Student: What surface does this nanobody cover on its target, a PadR family transcriptional regulator from Flavobacteriia?

The target is: MDLKENEKKELDKLKIGQLVRSMMTIILERDLISEIEIQNLLKKDYSKFNFNVIFPILKKVDKKIPLKDNLLINGNPRYYAKPIENRKTEYLLTNEWKEYNREDFMNWLKRKVSDL

The starting binder is: EVQLVESGGGLVQPGGSLRLSCAASGFSLDDDISIHWVRRAPGKGEELVARILGDNSYTYYADSVKGRFTISADISKNTAYLQMNSLRVEDTAVYYCARPEFGDPDDDDDEPKLHWGQGTLVTVSS

Co-folded model of the target and the binder:
């Protein structure tokens, strides 16, 4: 994704969680990454390697259980509560962001997302 | 009540070693709760130094400390450790251990906050 210089400056002002939530909402709702990439974001090892996080970037919503329970890993809410839809599937986005993850996220964006 | 208590800081010469401890209470390290070592030097922001899951299945190190620092956890003592070897003047900082706080997601707060310990001062000086 090639952003104009002023757009990059505005993204730099967002806290990392605001940045990731805003960008991933756009990316998924507008179908800007492949299904293969979405499947990769569901994997723990891929998420660790590309984003330096512990748990998968995305999790599919299991409609058979309450949404609040979908947020949990070992009893702790590790995902933001608002689902993001892509191609009739709902996904949850990890909440495991700190400023030291910002560069990893921005590098992934540059590699995998062509345009917004 | 969740508490994290750091210890082991002090004054050490360059090239020396220190071992920091982070004693946890109010939660268990074996519940997939990560422990973070974060440092703040005068005039500098926060730097994540190292991160671990309590079963030792995940570790992370900042490039500035790779090969010199080792993070570990002992579930039986509910304690995480940061072994710091080959210390440099640039490692001088207050070192905090922290864990994620898990509450309801907040649209105004873009990530879970960290629950911080009190910090322990490490001074590397001749």

Tutor: Mostly loops, with some helix, mixing nonpolar patches around target Ile54, Leu71 and Tyr100 with charges such as Arg78, Glu96 and Lys98. Numbering is sequential along each chain, with no antibody scheme. All structures and binding effects here are predictions, so experiments might disagree. Each design builds on the best so far, the template.

Student: How do asparagine 56 to aspartate and phenylalanine 102 to tyrosine affect the favourability of binding?

Tutor: Predicted favourability goes up, and both enter the template. In CDR3, Tyr102 keeps phenylalanine's packing against target Asn76, Pro77 and Arg78, adds Glu96, and hydrogen-bonds to Arg78 and Glu96. Position 56 in CDR2 makes no lasting contact either way. The new hydroxyl plausibly suits this polar rim, though neither mutation is tested alone.

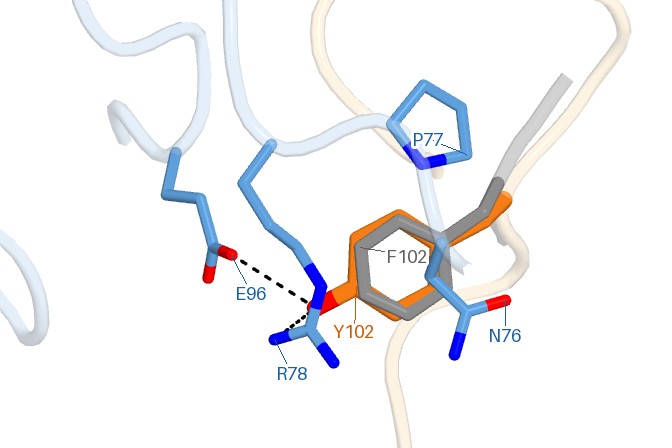
Phenylalanine 102 to tyrosine beside target Asn76, Pro77, Arg78 and Glu96, with the old side chain gray, the new orange and the target's residues blue. The close-ups each come from a single predicted structure, whose polar contacts are dashed; the description keeps to bonds found in a majority of the models.

Student: Would you keep or drop aspartate 30 to asparagine with aspartate 108 to methionine?

Tutor: Drop them; predicted binding suffers badly. Binder Asp30 in CDR1 only grazes target Asn74, and Asp108 in CDR3 grazes target Arg21 and Tyr80. The mutant cannot be placed reliably. Losing negative charge near a basic surface may matter, but such faint contacts explain little.

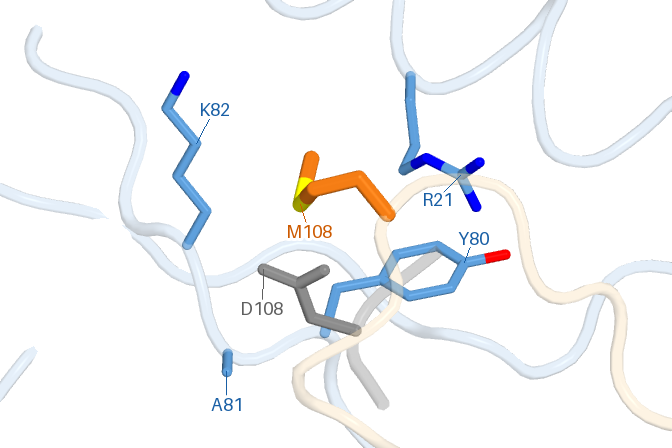
Aspartate 108 to methionine, with target Arg21, Tyr80, Ala81 and Lys82.

Student: In which direction do arginine 51 to phenylalanine and proline 112 to aspartate push binding?

Tutor: Sharply downward in the prediction, with no trustworthy arrangement. Arg51 in CDR2 rests against target Ile54 and hydrogen-bonds to Tyr100 and the Asn52 backbone, bonds a phenyl ring cannot make. Pro112 in CDR3 lies against target Asn95 and has a backbone hydrogen bond to Lys98. Either mutation could be responsible.

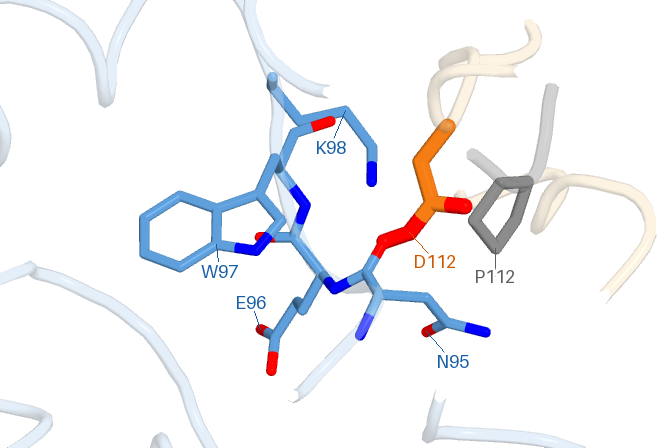
Proline 112 to aspartate, with target Asn95, Glu96, Trp97 and Lys98.

Student: Are aspartate 31 to tyrosine, aspartate 109 to arginine and proline 112 to aspartate likely to hurt the interaction?

Tutor: Yes, severe harm is predicted, and the binder's placement becomes uncertain. In the template, the backbone of CDR1's Asp31 bonds to target Arg78, while CDR3's Asp109 forms a salt bridge with target Arg21. Arginine could turn that attraction into repulsion, but binder Asp112 is again a suspect.

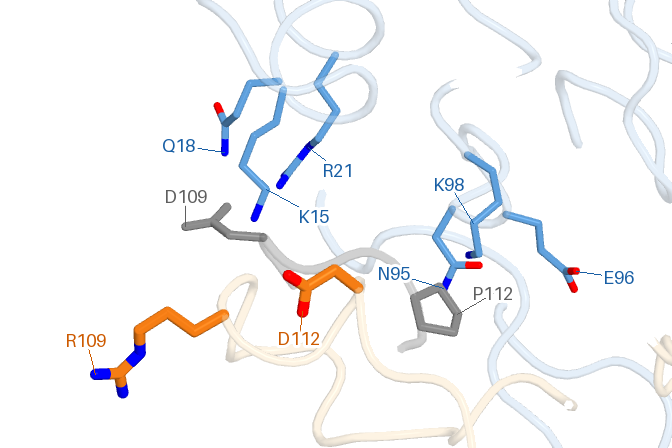
Proline 112 to aspartate and aspartate 109 to arginine, overlaid on the template's pose near target Gln18, Arg21, Asn95 and Lys98.

Student: If we swap aspartate 110 to glutamine and proline 112 to tyrosine, does the binder hold on differently?

Tutor: Yes, it is predicted to lose much of its hold. Asp110 in CDR3 merely brushes target Tyr80. Tyrosine may be too bulky for proline's place beside target Asn95, but there is no dependable structure to show it.

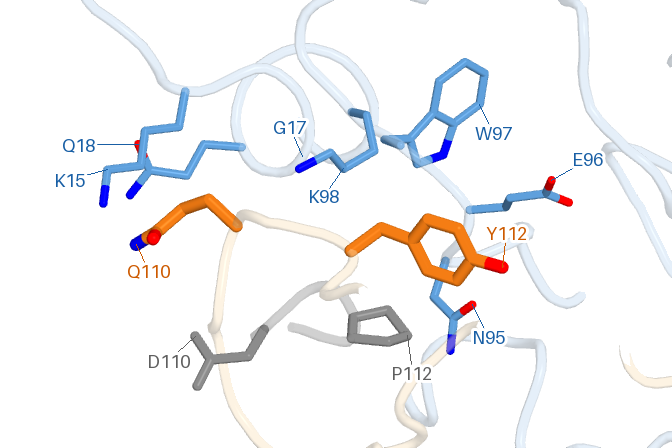
Proline 112 to tyrosine and aspartate 110 to glutamine, with target Gly17, Gln18, Asn95 and Lys98.

Student: How does proline 112 to leucine affect the favourability of binding?

Tutor: It rises in the model, and the template takes Leu112. Proline's contact with target Asn95 gives way to packing against Glu96 and Lys98, plus a backbone-to-backbone hydrogen bond with Trp97. Unlike proline, leucine has a backbone NH to donate. So do aspartate and tyrosine, so its moderate, nonpolar side chain may count too, although those came with other mutations. Binder Asp106 also gains a salt bridge to target Arg21.

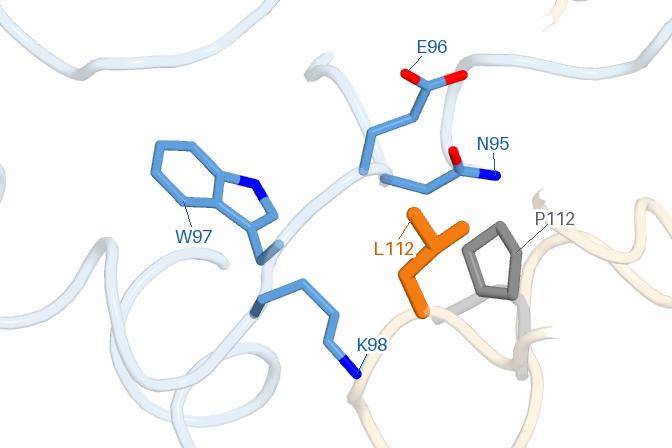
Proline 112 to leucine, with target Asn95, Glu96, Trp97 and Lys98.

Student: Would you keep aspartate 56 to serine with aspartate 106 to methionine?

Tutor: Drop them; computed binding suffers. In CDR3, Met106 leans on target Lys68 and Ala81, replacing aspartate's salt bridge to Arg21 and hydrogen bond to the Ala81 backbone. That looks like a poor trade. Binder position 56 loses only a faint touch on target Lys44.

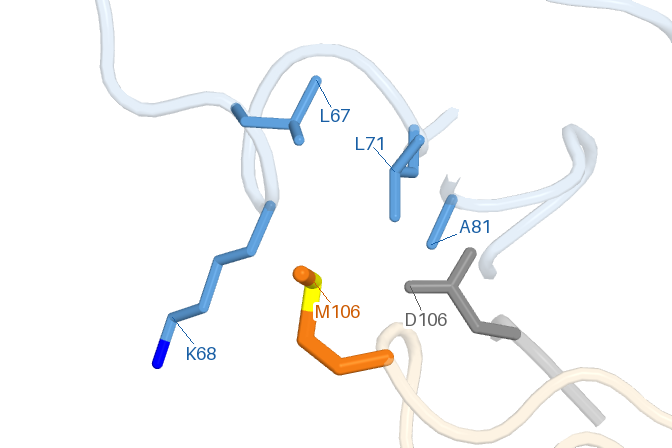
Aspartate 106 to methionine near target Lys68, Leu71 and Ala81, with the old binder overlaid on the new pose.

Student: Which way does leucine 53 to tyrosine push binding?

Tutor: Upward, by prediction, so it joins the template. Leucine at this CDR2 position sits against target Ile54 and Phe55. Tyrosine keeps Ile54 and hydrogen-bonds to target Glu96, suggesting that a ring with a polar tip suits the edge of this nonpolar patch.

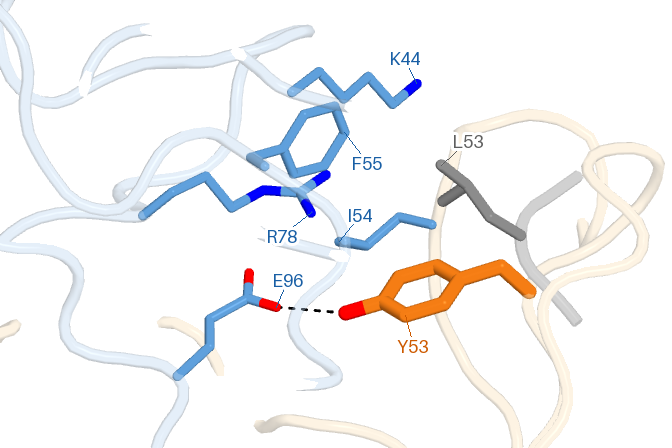
Leucine 53 to tyrosine, with target Ile54, Phe55 and Glu96.

Student: Is leucine 114 to tyrosine likely to hurt?

Tutor: Yes, predicted binding falls steeply, so the template stands. Leu114 in CDR3 hardly reaches target Lys98, whereas tyrosine packs against it and hydrogen-bonds to target Tyr100. The cost may lie elsewhere: despite other gains, binder Arg51 loses its bond to Tyr100, and binder Asp32 and Tyr102 lose packing against target Phe55 and Glu96, respectively.

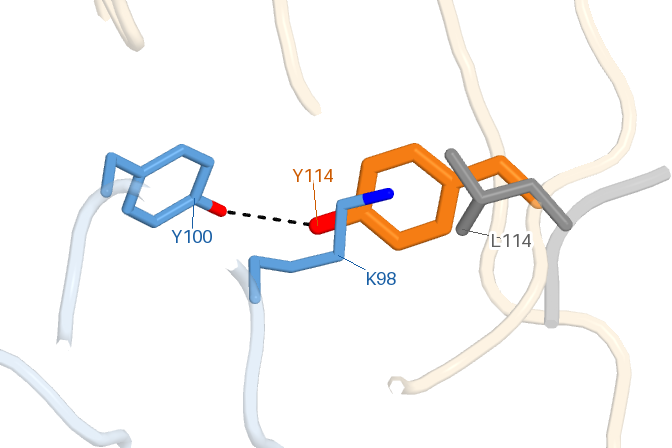
Leucine 114 to tyrosine, with target Lys98 and Tyr100.

Student: With tyrosine 58 to phenylalanine, glycine 103 to proline and leucine 114 to tyrosine together, does the binder hold on differently?

Tutor: Yes, it is predicted to hold better, and all three enter the template. In CDR2, Phe58 keeps tyrosine's contact with target Lys48 and adds Lys44 and Ile54. In CDR3, Gly103 just skims target Pro77, while proline rests on target Asn95, bonds to it through the backbone and may stiffen the loop. Tyr114 meets target Lys98 without bonding to Tyr100. Since it hurts alone, its companions probably offset or accommodate it.

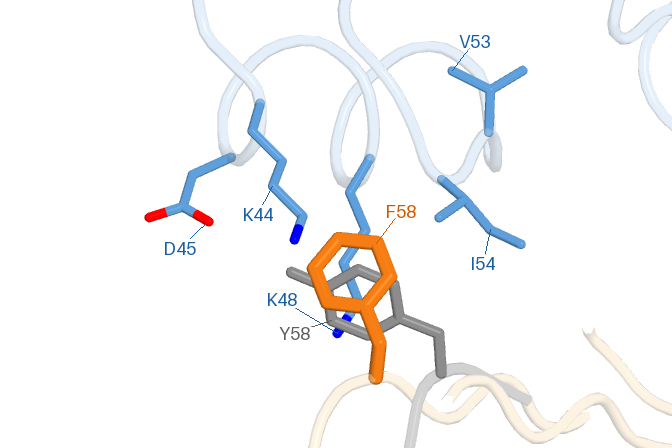
Tyrosine 58 to phenylalanine, with target Lys44, Lys48 and Ile54.

Student: How do arginine 51 to isoleucine and aspartate 106 to leucine affect favourability?

Tutor: It drops greatly in the model, leaving no credible complex. Isoleucine cannot reproduce arginine's hydrogen bonds to target Asn52. Binder Asp106 only grazes target Ala81 in this template, which makes losing Arg51 the likelier cause, though unproven.

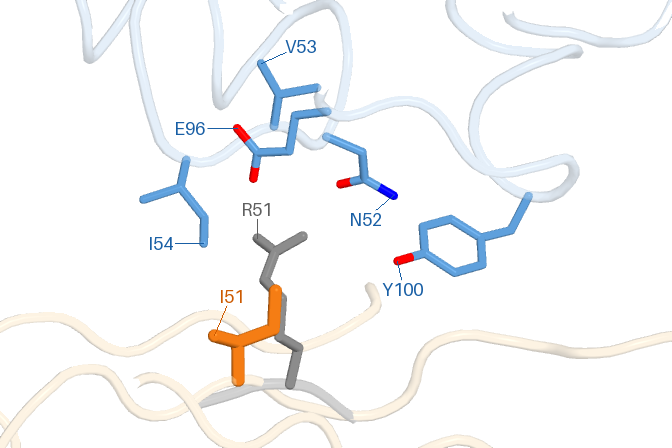
Arginine 51 to isoleucine, with target Asn52, Ile54, Glu96 and Tyr100.

Student: Would you keep or drop tyrosine 114 to aspartate?

Tutor: Drop it; expected binding is far weaker, and the docking is unresolved. An acid near target Lys98 sounds attractive, but tyrosine's packing against that lysine is presumably lost. The position may need nonpolar surface, which leucine also offers.

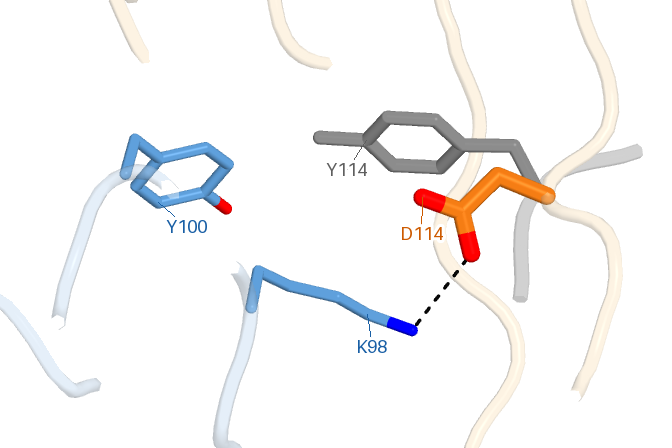
Tyrosine 114 to aspartate, with target Lys98 and Tyr100.

Student: In which direction does proline 105 to valine push binding?

Tutor: Far downward, the model predicts. Pro105 in CDR3 nestles against target Leu71 and Ala81, pairing backbones with Ala81. With valine, no reliable fit emerges. Both are nonpolar, so proline's ring probably matters for shaping the loop.

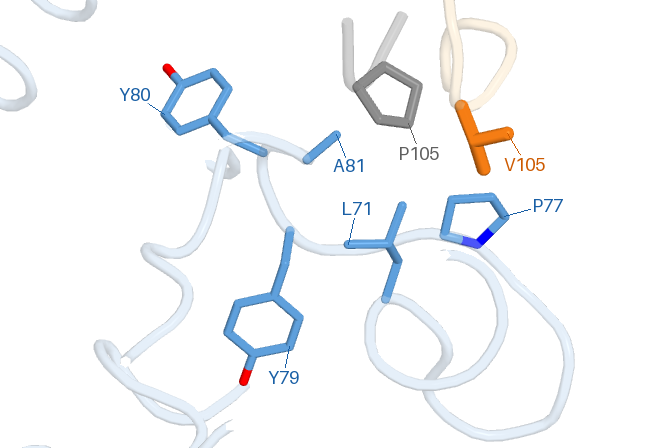
Proline 105 to valine, overlaid on the template's pose near target Leu71, Tyr80 and Ala81.

Student: Are phenylalanine 58 to tyrosine, proline 103 to leucine and aspartate 107 to serine likely to hurt?

Tutor: Yes, heavily in the prediction, and the new contacts cannot be read with confidence. Earlier templates tolerate Tyr58, and Asp107 in CDR3 scarcely meets target Tyr80. Losing proline's fit against target Asn95 is a plausible cause, but the effects cannot be separated.

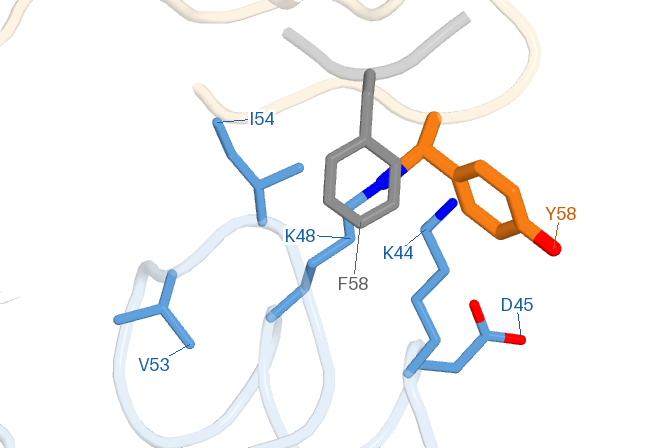
Phenylalanine 58 to tyrosine, with target Lys44, Lys48 and Ile54.

Student: If we swap aspartate 107 to tyrosine, does the hold change?

Tutor: Yes, the modelled hold is much poorer. Aspartate's slight touch on target Tyr80 gives way to no stable contact. Elsewhere, binder Tyr102 shifts its packing from target Glu96 toward Asn76 and Pro77, and binder Pro103 stops packing against target Asn95. The aspartate may support the loop's shape or charge, so its loss could matter in the previous design too.

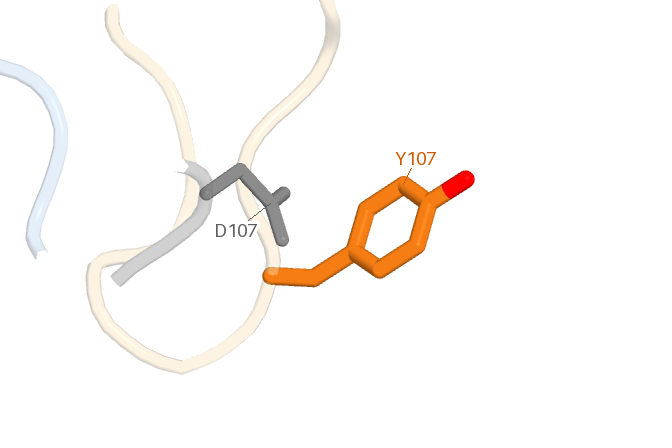
Aspartate 107 to tyrosine, with the old binder overlaid on the new pose and no target residue close enough to draw.

Student: Which design is best overall?

Tutor: The current template, carrying Tyr53, Asp56, Phe58, Tyr102, Pro103, Leu112 and Tyr114. It is predicted to bind far better than the start, with a confidently modelled interface.

Its sequence is: EVQLVESGGGLVQPGGSLRLSCAASGFSLDDDISIHWVRRAPGKGEELVARIYGDDSFTYYADSVKGRFTISADISKNTAYLQMNSLRVEDTAVYYCARPEYPDPDDDDDELKYHWGQGTLVTVSS

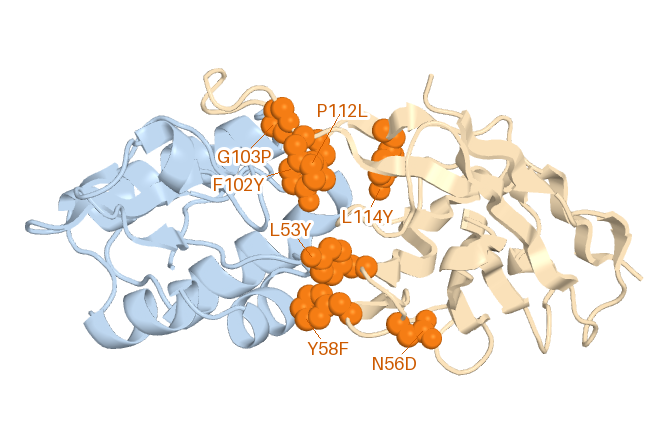
The final complex, with the target pale blue, the binder pale orange and side chains that differ from the start as orange spheres.

Student: What does this target want from a binder?

Tutor: In CDR2, the predictions favour Arg51 hydrogen-bonding to target Asn52, with aromatic rings at 53 and 58 around target Ile54. In CDR3, they favour tyrosine at 102 against target Arg78 and Glu96, prolines at 103 and 105 against target Asn95 and Ala81, and leucine at 112 pairing backbones with target Trp97. Binder position 114 suits a side chain that can pack near target Lys98, though tyrosine succeeds only alongside other mutations.

They also favour keeping binder positions 106 to 110 acidic, near target Arg21 and Lys82. Avoid stripping those charges, making position 51 nonpolar, replacing Pro105, or putting aspartate at 112 or 114, remembering that several of these warnings rest on combined mutations.